# Nanobody replacements against a bacterial DUF3108 domain-containing protein

Target, the DUF3108 domain-containing protein: MVEIDEPVGVVATFYQGRIRPLKFRWGDRVIPVKSVTYQWIRQDGFKRLYFFSVTDGKTLYNLSYDGDTLTWRLEAVETERG

Starting nanobody, numbered sequentially along the chain: QVQLVESGGGLVQAGGSLRLSCAASGSIISDYSAGWYRQAPGKQRELVAAILRAGRTKYADSVKGRFTISRDNAKNTVYLQMNSLKPGDTAVYYCNLQRITDDDFLDYWGQGTQVTVSS

The predicted pose of the binder on its target:
């Protein structure tokens, strides 16, 4: 995984206690979320972040959601070439 | 129905090694992503390592280079090899399986195994 650490726009649903990212914009690209492969929560001091490993069918991406600021970040991307 | 049983914990001196096992029943682990978490007294449970269905691994910075997550699909078991153990690694370690689909969020946990690292 290559660290990116950039803010991104995400279309997501919030339904019955689940957060489900559906697609995200990274630069000029809109990347569909084909599936969420893993989720976890990290407590960083008083800040709680929600993490999602997602795939568009080709590449793995790590997204984070900050429930306090209602913002998303692209944390990392799996590279096909090392 | 789905049960996860951790084993391999115990008391070990700093610098030592332990291998944790998470035996699954009622499910086939190759259908899931797996994770190891730990929780020390008075602290939040934290992700230590994960292995995704496709085999991609993730590690917390504090254990990177010392811990290795793996799985053996034939034995239906997830492992955590812990080397160069430090007193700060003392915690209850939990195994987790996840499968997330459009229709389901399956999130299974074991009961934990204690790891104690003495100085």
């Amino acid at each position: 995984m290559v660290e990116i650490d950039e803010p991104v726009g995400v279309v997501a649903t919030f339904y019955q206690g689940r957060i489900r990212p559906l697609k995200f914009r990274w630069g000029d690209r809109v990347i569909p979320v084909k599936s969420v492969t893993y989720q976890w929560i990290r407590q960083d001091g008083f800040k709680r972040l929600y993490f999602f490993s997602v795939t568009d069918g080709k590449t793995l991406y790590n997204l984070s959601y900050d429930g306090d600021t209602l913002t998303w970040r692209l944390e990392a991307v799996e590279t096909e070439r090392g | 129905q789905v049960q996860l049983v951790e084993s391999g914990g115990g008391l070990v001196q700093a610098g030592g090694s332990l291998r944790l096992s998470c035996a699954a029943s009622g499910s086939i682990i190759s259908d899931y992503s797996a994770g190891w978490y730990r929780q020390a007294p008075g602290k939040q449970r934290e992700l230590v390592a994960a292995i995704l269905r496709a085999g991609r691994t993730k590690y917390a910075d504090s254990v990177k280079g010392r811990f290795t997550i793996s799985r053996d699909n034939a034995k239906n078991t997830v492992y955590l090899q812990m080397n160069s153990l430090k007193p700060g690694d003392t915690a209850v370690y939990y195994c987790n399986l996840q499968r997330i689909t459009d229709d389901d969020f399956l999130d299974y946990w074991g009961q934990g195994t204690q790891v104690t690292v003495s100085s």

All structures and binding outcomes here are computed from models of the complex, not measured.

## The binder's CDR3 and CDR2 loops

Trial 1 makes Thr101Ser and Asp102Ser in CDR3 of the template, meaning the best design so far. This starting template has no reliable pose, so neither residue has known partners. Should we expect binding to hold or change?

Prediction: It changes for the worse. The variant has no reliable pose either, leaving no contacts to explain why.

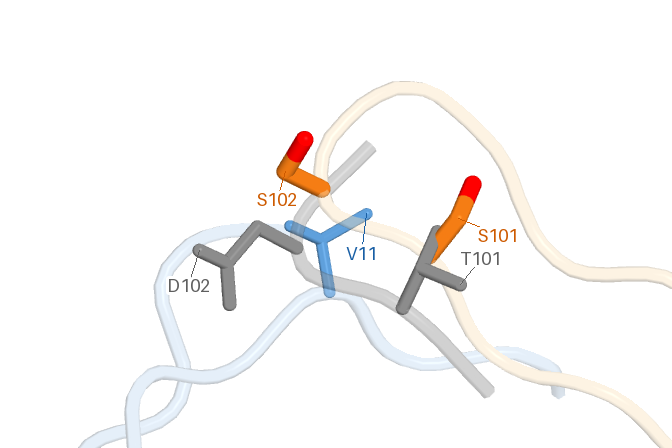
Thr101Ser and Asp102Ser near target Val11, with the old binder laid onto the new pose, old side chains gray, new ones orange and target residues blue. These views use one predicted model apiece and draw its polar contacts as dashes; a bond that most other predictions lack is treated as absent in the text.

Trial 2 pairs Ala50Ser in CDR2 with Asp102Glu, again without known partners. Does the variant gain or lose predicted affinity?

Prediction: It loses affinity. Its placement remains uncertain, and the two effects cannot be separated.

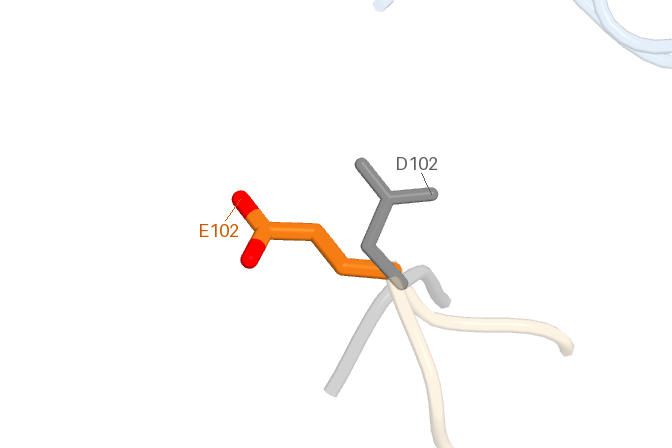
Asp102Glu, with the old binder laid onto the new pose and no target residue close enough to draw.

Trial 3 makes Leu106Arg in CDR3, where the leucine's surroundings are uncertain. Which way does modelled affinity move?

Prediction: It stays about level, and the template stands. The arginine finds no lasting partner on the target.

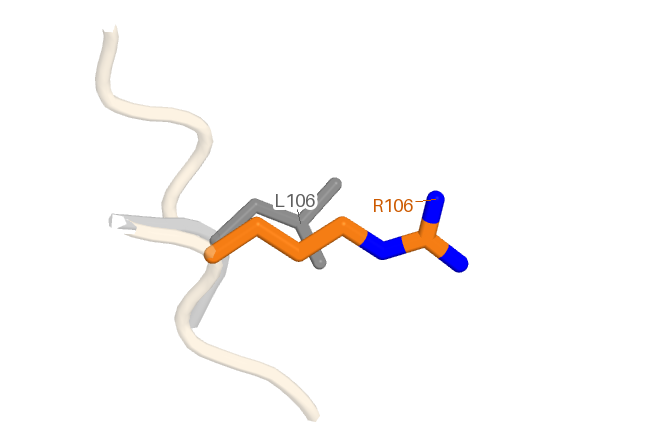
Leu106Arg, with no target residue close enough to draw.

Trial 4 makes Lys58Met in CDR2, where the lysine has no established contacts. Should we expect binding to stay intact?

Prediction: It changes greatly for the better, and this becomes the template. Met58 rests against target Trp40 and Ser53. An uncharged, flexible side chain probably suits the tryptophan's broad ring, whereas burying lysine's charge would be costly.

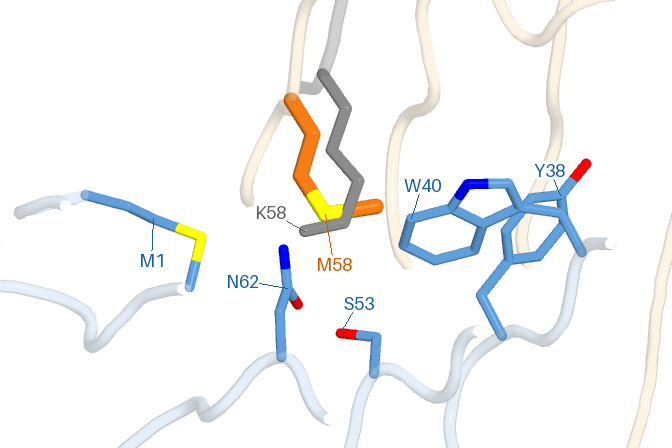
Lys58Met among target Met1, Tyr38, Trp40, Ser53 and Asn62.

## Around target Arg20, Tyr38 and Leu60

Trial 5 tries Asp102Glu alone. The aspartate has a backbone hydrogen bond and a salt bridge to target Arg20. Is predicted affinity gained or lost?

Prediction: Neither; it is roughly conserved, and the template stays. Glu102 keeps the hydrogen bond and lies against Arg20 without the salt bridge, suggesting that the charge pairing adds little.

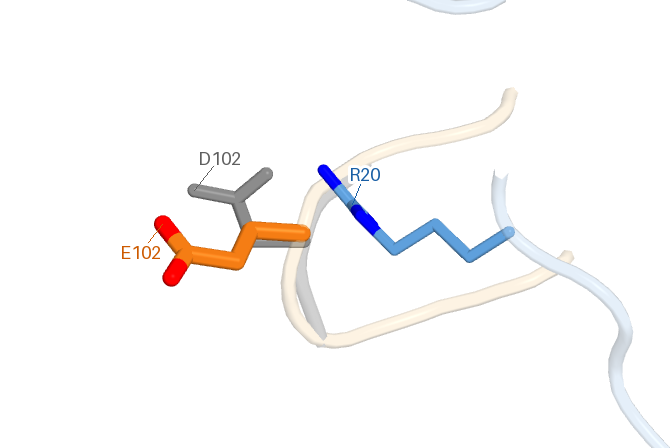
Asp102Glu beside target Arg20.

Trial 6 combines Ile28Ser and Gly35Ala in CDR1 with Arg56Phe in CDR2. Ile28 has no regular partner, Gly35 grazes target Tyr38, and Arg56 lies against target Leu60 and Glu78, forming a salt bridge with the latter. Where does modelled affinity go?

Prediction: Upward, and all three are carried forward. Ser28 remains unengaged, Ala35 meets Tyr38, and Phe56 covers Leu60 and Glu78. Added nonpolar contact may outweigh losing the salt bridge and some packing by binder Tyr37, Leu47 and Ala50, but no replacement can take sole credit.

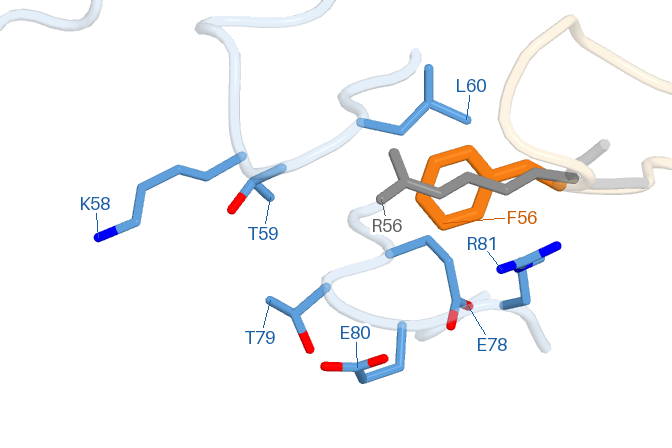
Arg56Phe beside target Lys58, Thr59, Leu60 and Glu78 through Arg81.

Trial 7 makes Leu52Glu and Phe56Gly in CDR2. The leucine touches target Tyr38 and Leu60, and the phenylalanine Leu60 and Glu78. Should we expect binding to change?

Prediction: Yes, greatly for the worse. Glu52 keeps only Leu60, Gly56 hardly reaches either partner, and binder Asp61 now lies near the like-charged target Glu3. Removing a ring while adding charge probably spoils the hydrophobic cover over Leu60.

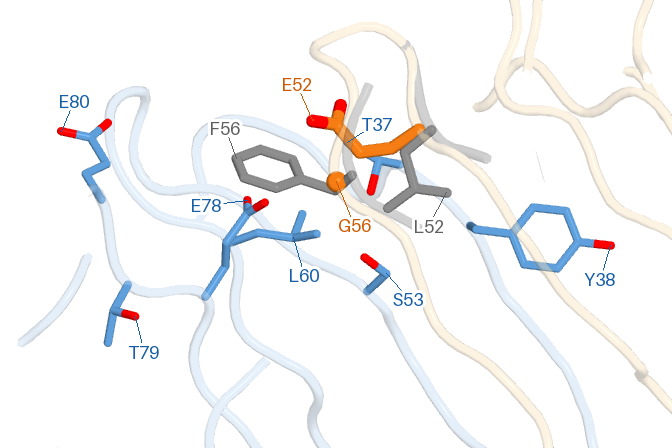
Leu52Glu and Phe56Gly near target Thr37, Tyr38, Ser53, Leu60 and Glu78 through Glu80.

Trial 8 makes Ser33Gly in CDR1. The serine hydrogen-bonds to the backbone of target Thr37 and touches Tyr38. Does predicted affinity rise or fall?

Prediction: It falls. Gly33 only brushes those residues, so the missing hydroxyl and its hydrogen bond are the likely cause.

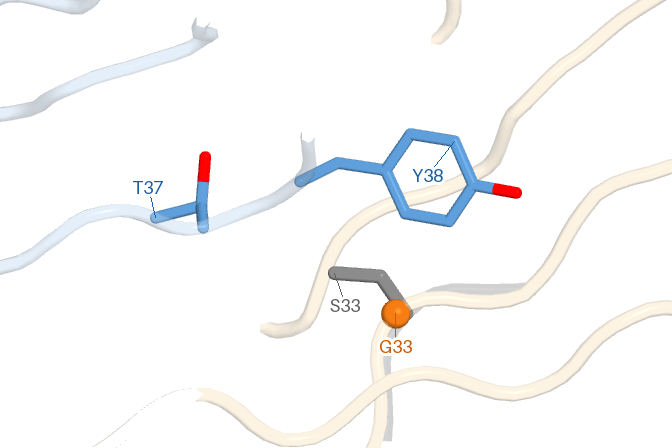
Ser33Gly beside target Thr37 and Tyr38.

## CDR3 and its neighboring loops

Trial 9 makes Gln98Tyr and Asp102Tyr in CDR3. Gln98 sits against target Tyr38 and hydrogen-bonds to the Gln39 backbone, while Asp102 touches and pairs with Arg20. Which direction does modelled affinity take?

Prediction: Sharply downward, and the pose becomes unreliable. The bulky rings may not fit where smaller polar groups did, though either could be responsible.

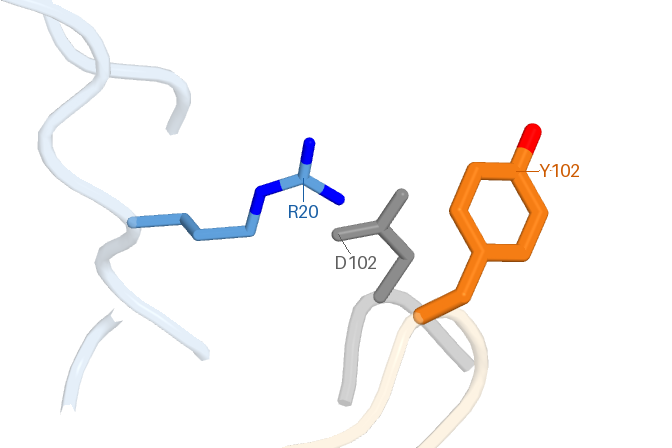
Asp102Tyr near target Arg20, with the variant laid onto the earlier design's pose.

Trial 10 makes Asp107Glu in CDR3, where the aspartate has no consistent target contact. Should we expect binding to be unaffected?

Prediction: It changes for the better, giving a new template. Glu107 has no consistent contact either. Binder Phe56 newly touches target Thr79, but that does not clearly explain the gain.

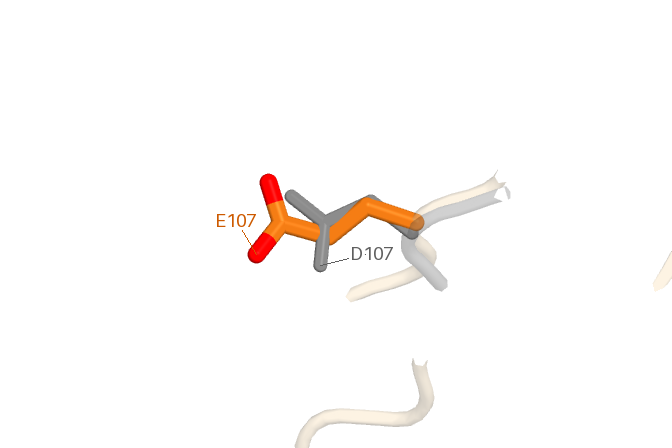
Asp107Glu, with no target residue close enough to draw.

Trial 11 joins Arg53Thr in CDR2 with Asp104His in CDR3. Arg53 has no stable partner, and Asp104 skims target Arg18. Does the variant gain or lose predicted affinity?

Prediction: It gains, and both replacements enter the template. Thr53 brushes target Thr37, His104 skims Arg18, and Phe56 lets go of Thr79. These faint contacts leave the improvement unexplained.

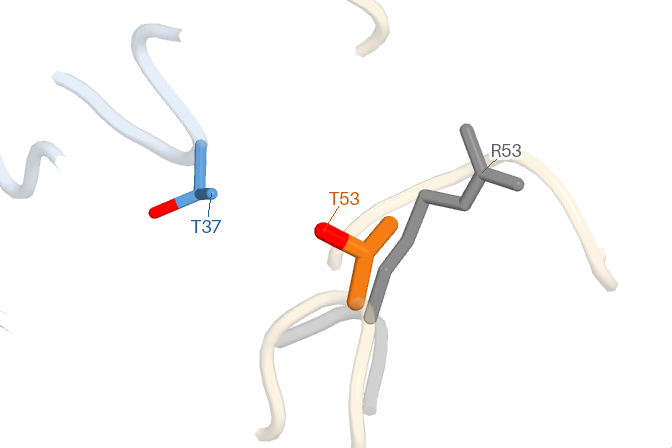
Arg53Thr beside target Thr37.

Trial 12 makes Phe56Lys, Ile100Tyr and Phe105Gln. Phe56 now contacts target Leu60, Glu78, Glu80 and Arg81. In CDR3, Ile100 nestles against target Val36, Tyr38 and Gln39, and Phe105 against Gln39. Which way does modelled affinity move?

Prediction: Far downward. Lys56 keeps Leu60 and Glu78, adding a salt bridge to the latter. Tyr100 hydrogen-bonds to the target's Ile19 backbone but retains only Val36 of the old partners, and Gln105 grazes Arg18 and Gln39. Binder Thr101 and Asp102 lose their backbone bonds to Arg18, and Leu52 leaves Thr37. The new polar bonds apparently cannot repay these combined losses.

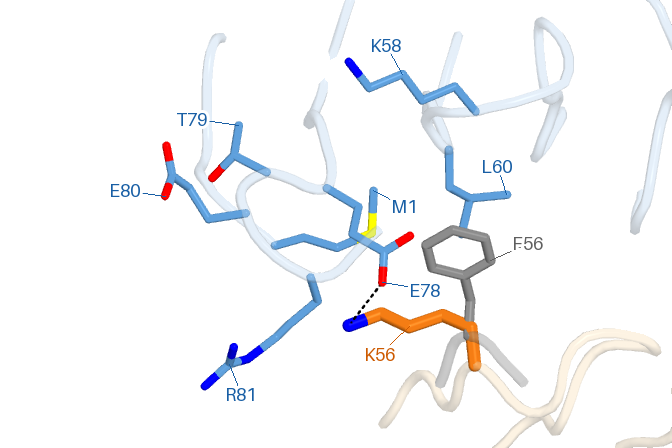
Phe56Lys near target Met1, Lys58, Leu60 and Glu78 through Arg81.

Trial 13 reverses a charge with Asp102Lys. The aspartate makes backbone hydrogen bonds to target Arg18 and Arg20, and also packs and forms a salt bridge with Arg20. Should we expect binding to hold?

Prediction: It stays essentially intact, and the template is kept. Lys102 only grazes Arg20, while Phe56 regains Thr79. As with glutamate, the salt bridge looks dispensable, perhaps because water competes for these charges.

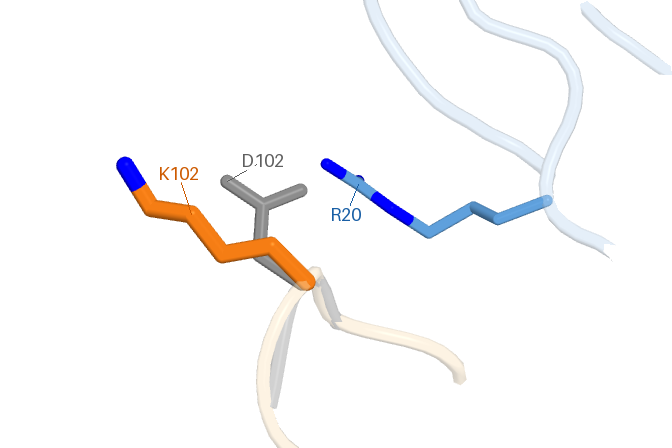
Asp102Lys beside target Arg20.

## Target Tyr38 and the Arg81 loop

Trial 14 makes Asn96Gln in CDR3, where the asparagine hydrogen-bonds to target Tyr38. Is predicted affinity gained or lost?

Prediction: It is lost in part. Gln96 keeps the bond and presses on Tyr38, which gains binder Leu47 and Met58 as partners but loses packing from binder Tyr37. Leu52 also leaves target Thr37, and Met58 leaves target Met1. The extra methylene may disturb an already snug fit.

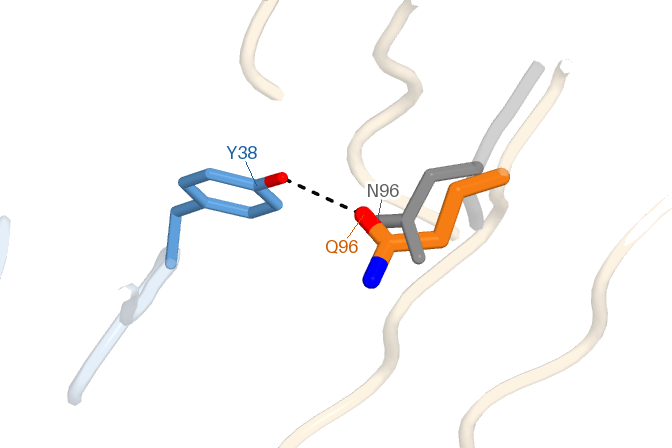
Asn96Gln beside target Tyr38.

Trial 15 combines Ser33Arg, Phe56Val and Gln98Arg. Ser33 and Gln98 touch target Tyr38 and bond to the backbone on either side of it, while Phe56 spans Leu60, Glu78, Glu80 and Arg81. Where does modelled affinity go?

Prediction: Steeply downward, with no dependable pose left. Two long, charged side chains may crowd Tyr38, and valine offers less surface than phenylalanine, but their shares are unknown.

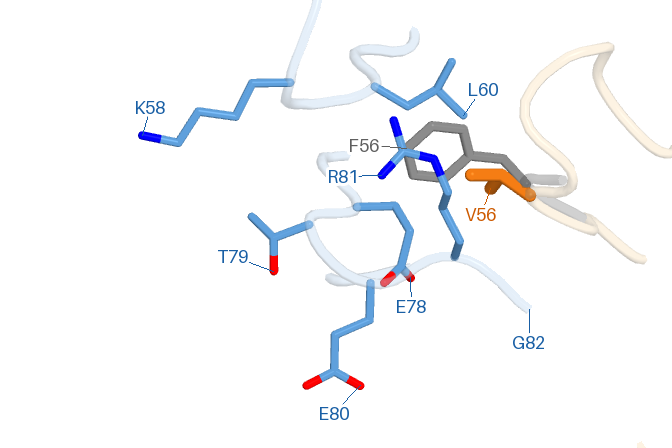
Phe56Val near target Lys58, Leu60 and Glu78 through Gly82, with the variant laid onto the earlier design's pose.

Trial 16 makes Ala54Asn in CDR2 and Leu106Pro in CDR3. Ala54 hydrogen-bonds through its backbone to target Arg81, and Leu106 has no lasting contact. Should we expect binding to hold or change?

Prediction: It changes greatly for the worse. Neither new residue holds onto the target, and Met58 loses target Met1. The missing Arg81 bond could matter, as could proline distorting CDR3.

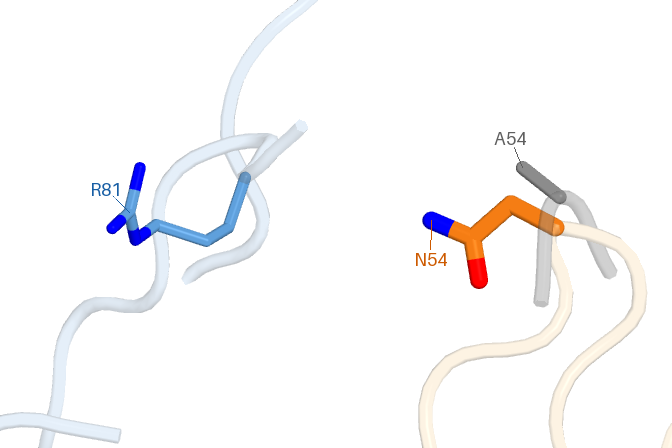
Ala54Asn near target Arg81.

## What this target wants

The best design is the template from trial 11, carrying Ile28Ser, Gly35Ala, Arg53Thr, Arg56Phe, Lys58Met, Asp104His and Asp107Glu. It has a confidently modelled interface and is predicted to bind far better than the start.

Its sequence: QVQLVESGGGLVQAGGSLRLSCAASGSSISDYSAAWYRQAPGKQRELVAAILTAGFTMYADSVKGRFTISRDNAKNTVYLQMNSLKPGDTAVYYCNLQRITDDHFLEYWGQGTQVTVSS

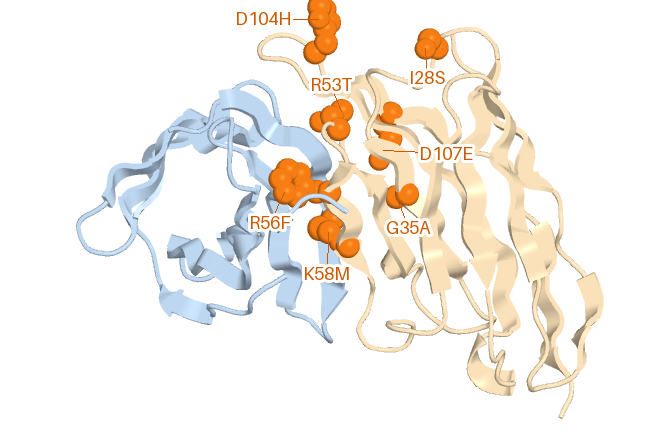
The final complex, with the target pale blue, the binder pale orange and side chains that differ from the start as orange spheres.

The predictions favor nonpolar cover for the target's strands. The clearest case is binder Met58 against target Trp40. Leu52 and Phe56 over target Leu60, and Ile100 and Phe105 near target Gln39, also appear to suit hydrophobic side chains, although they were only replaced in combinations.

Around target Tyr38, the models favor a close fit: binder Ala35 and Tyr37 against the ring, with hydrogen bonds from Ser33, Asn96 and Gln98. Binder Ala54 and Gly55 add backbone bonds to target Arg81 and Gly82. Position 102 accepts aspartate, glutamate or lysine.

The predictions argue against deleting the Ser33 side chain, lengthening Asn96, and combinations that put bulk at 98, trade hydrophobic packing for charge, or pair Asn54 with Pro106.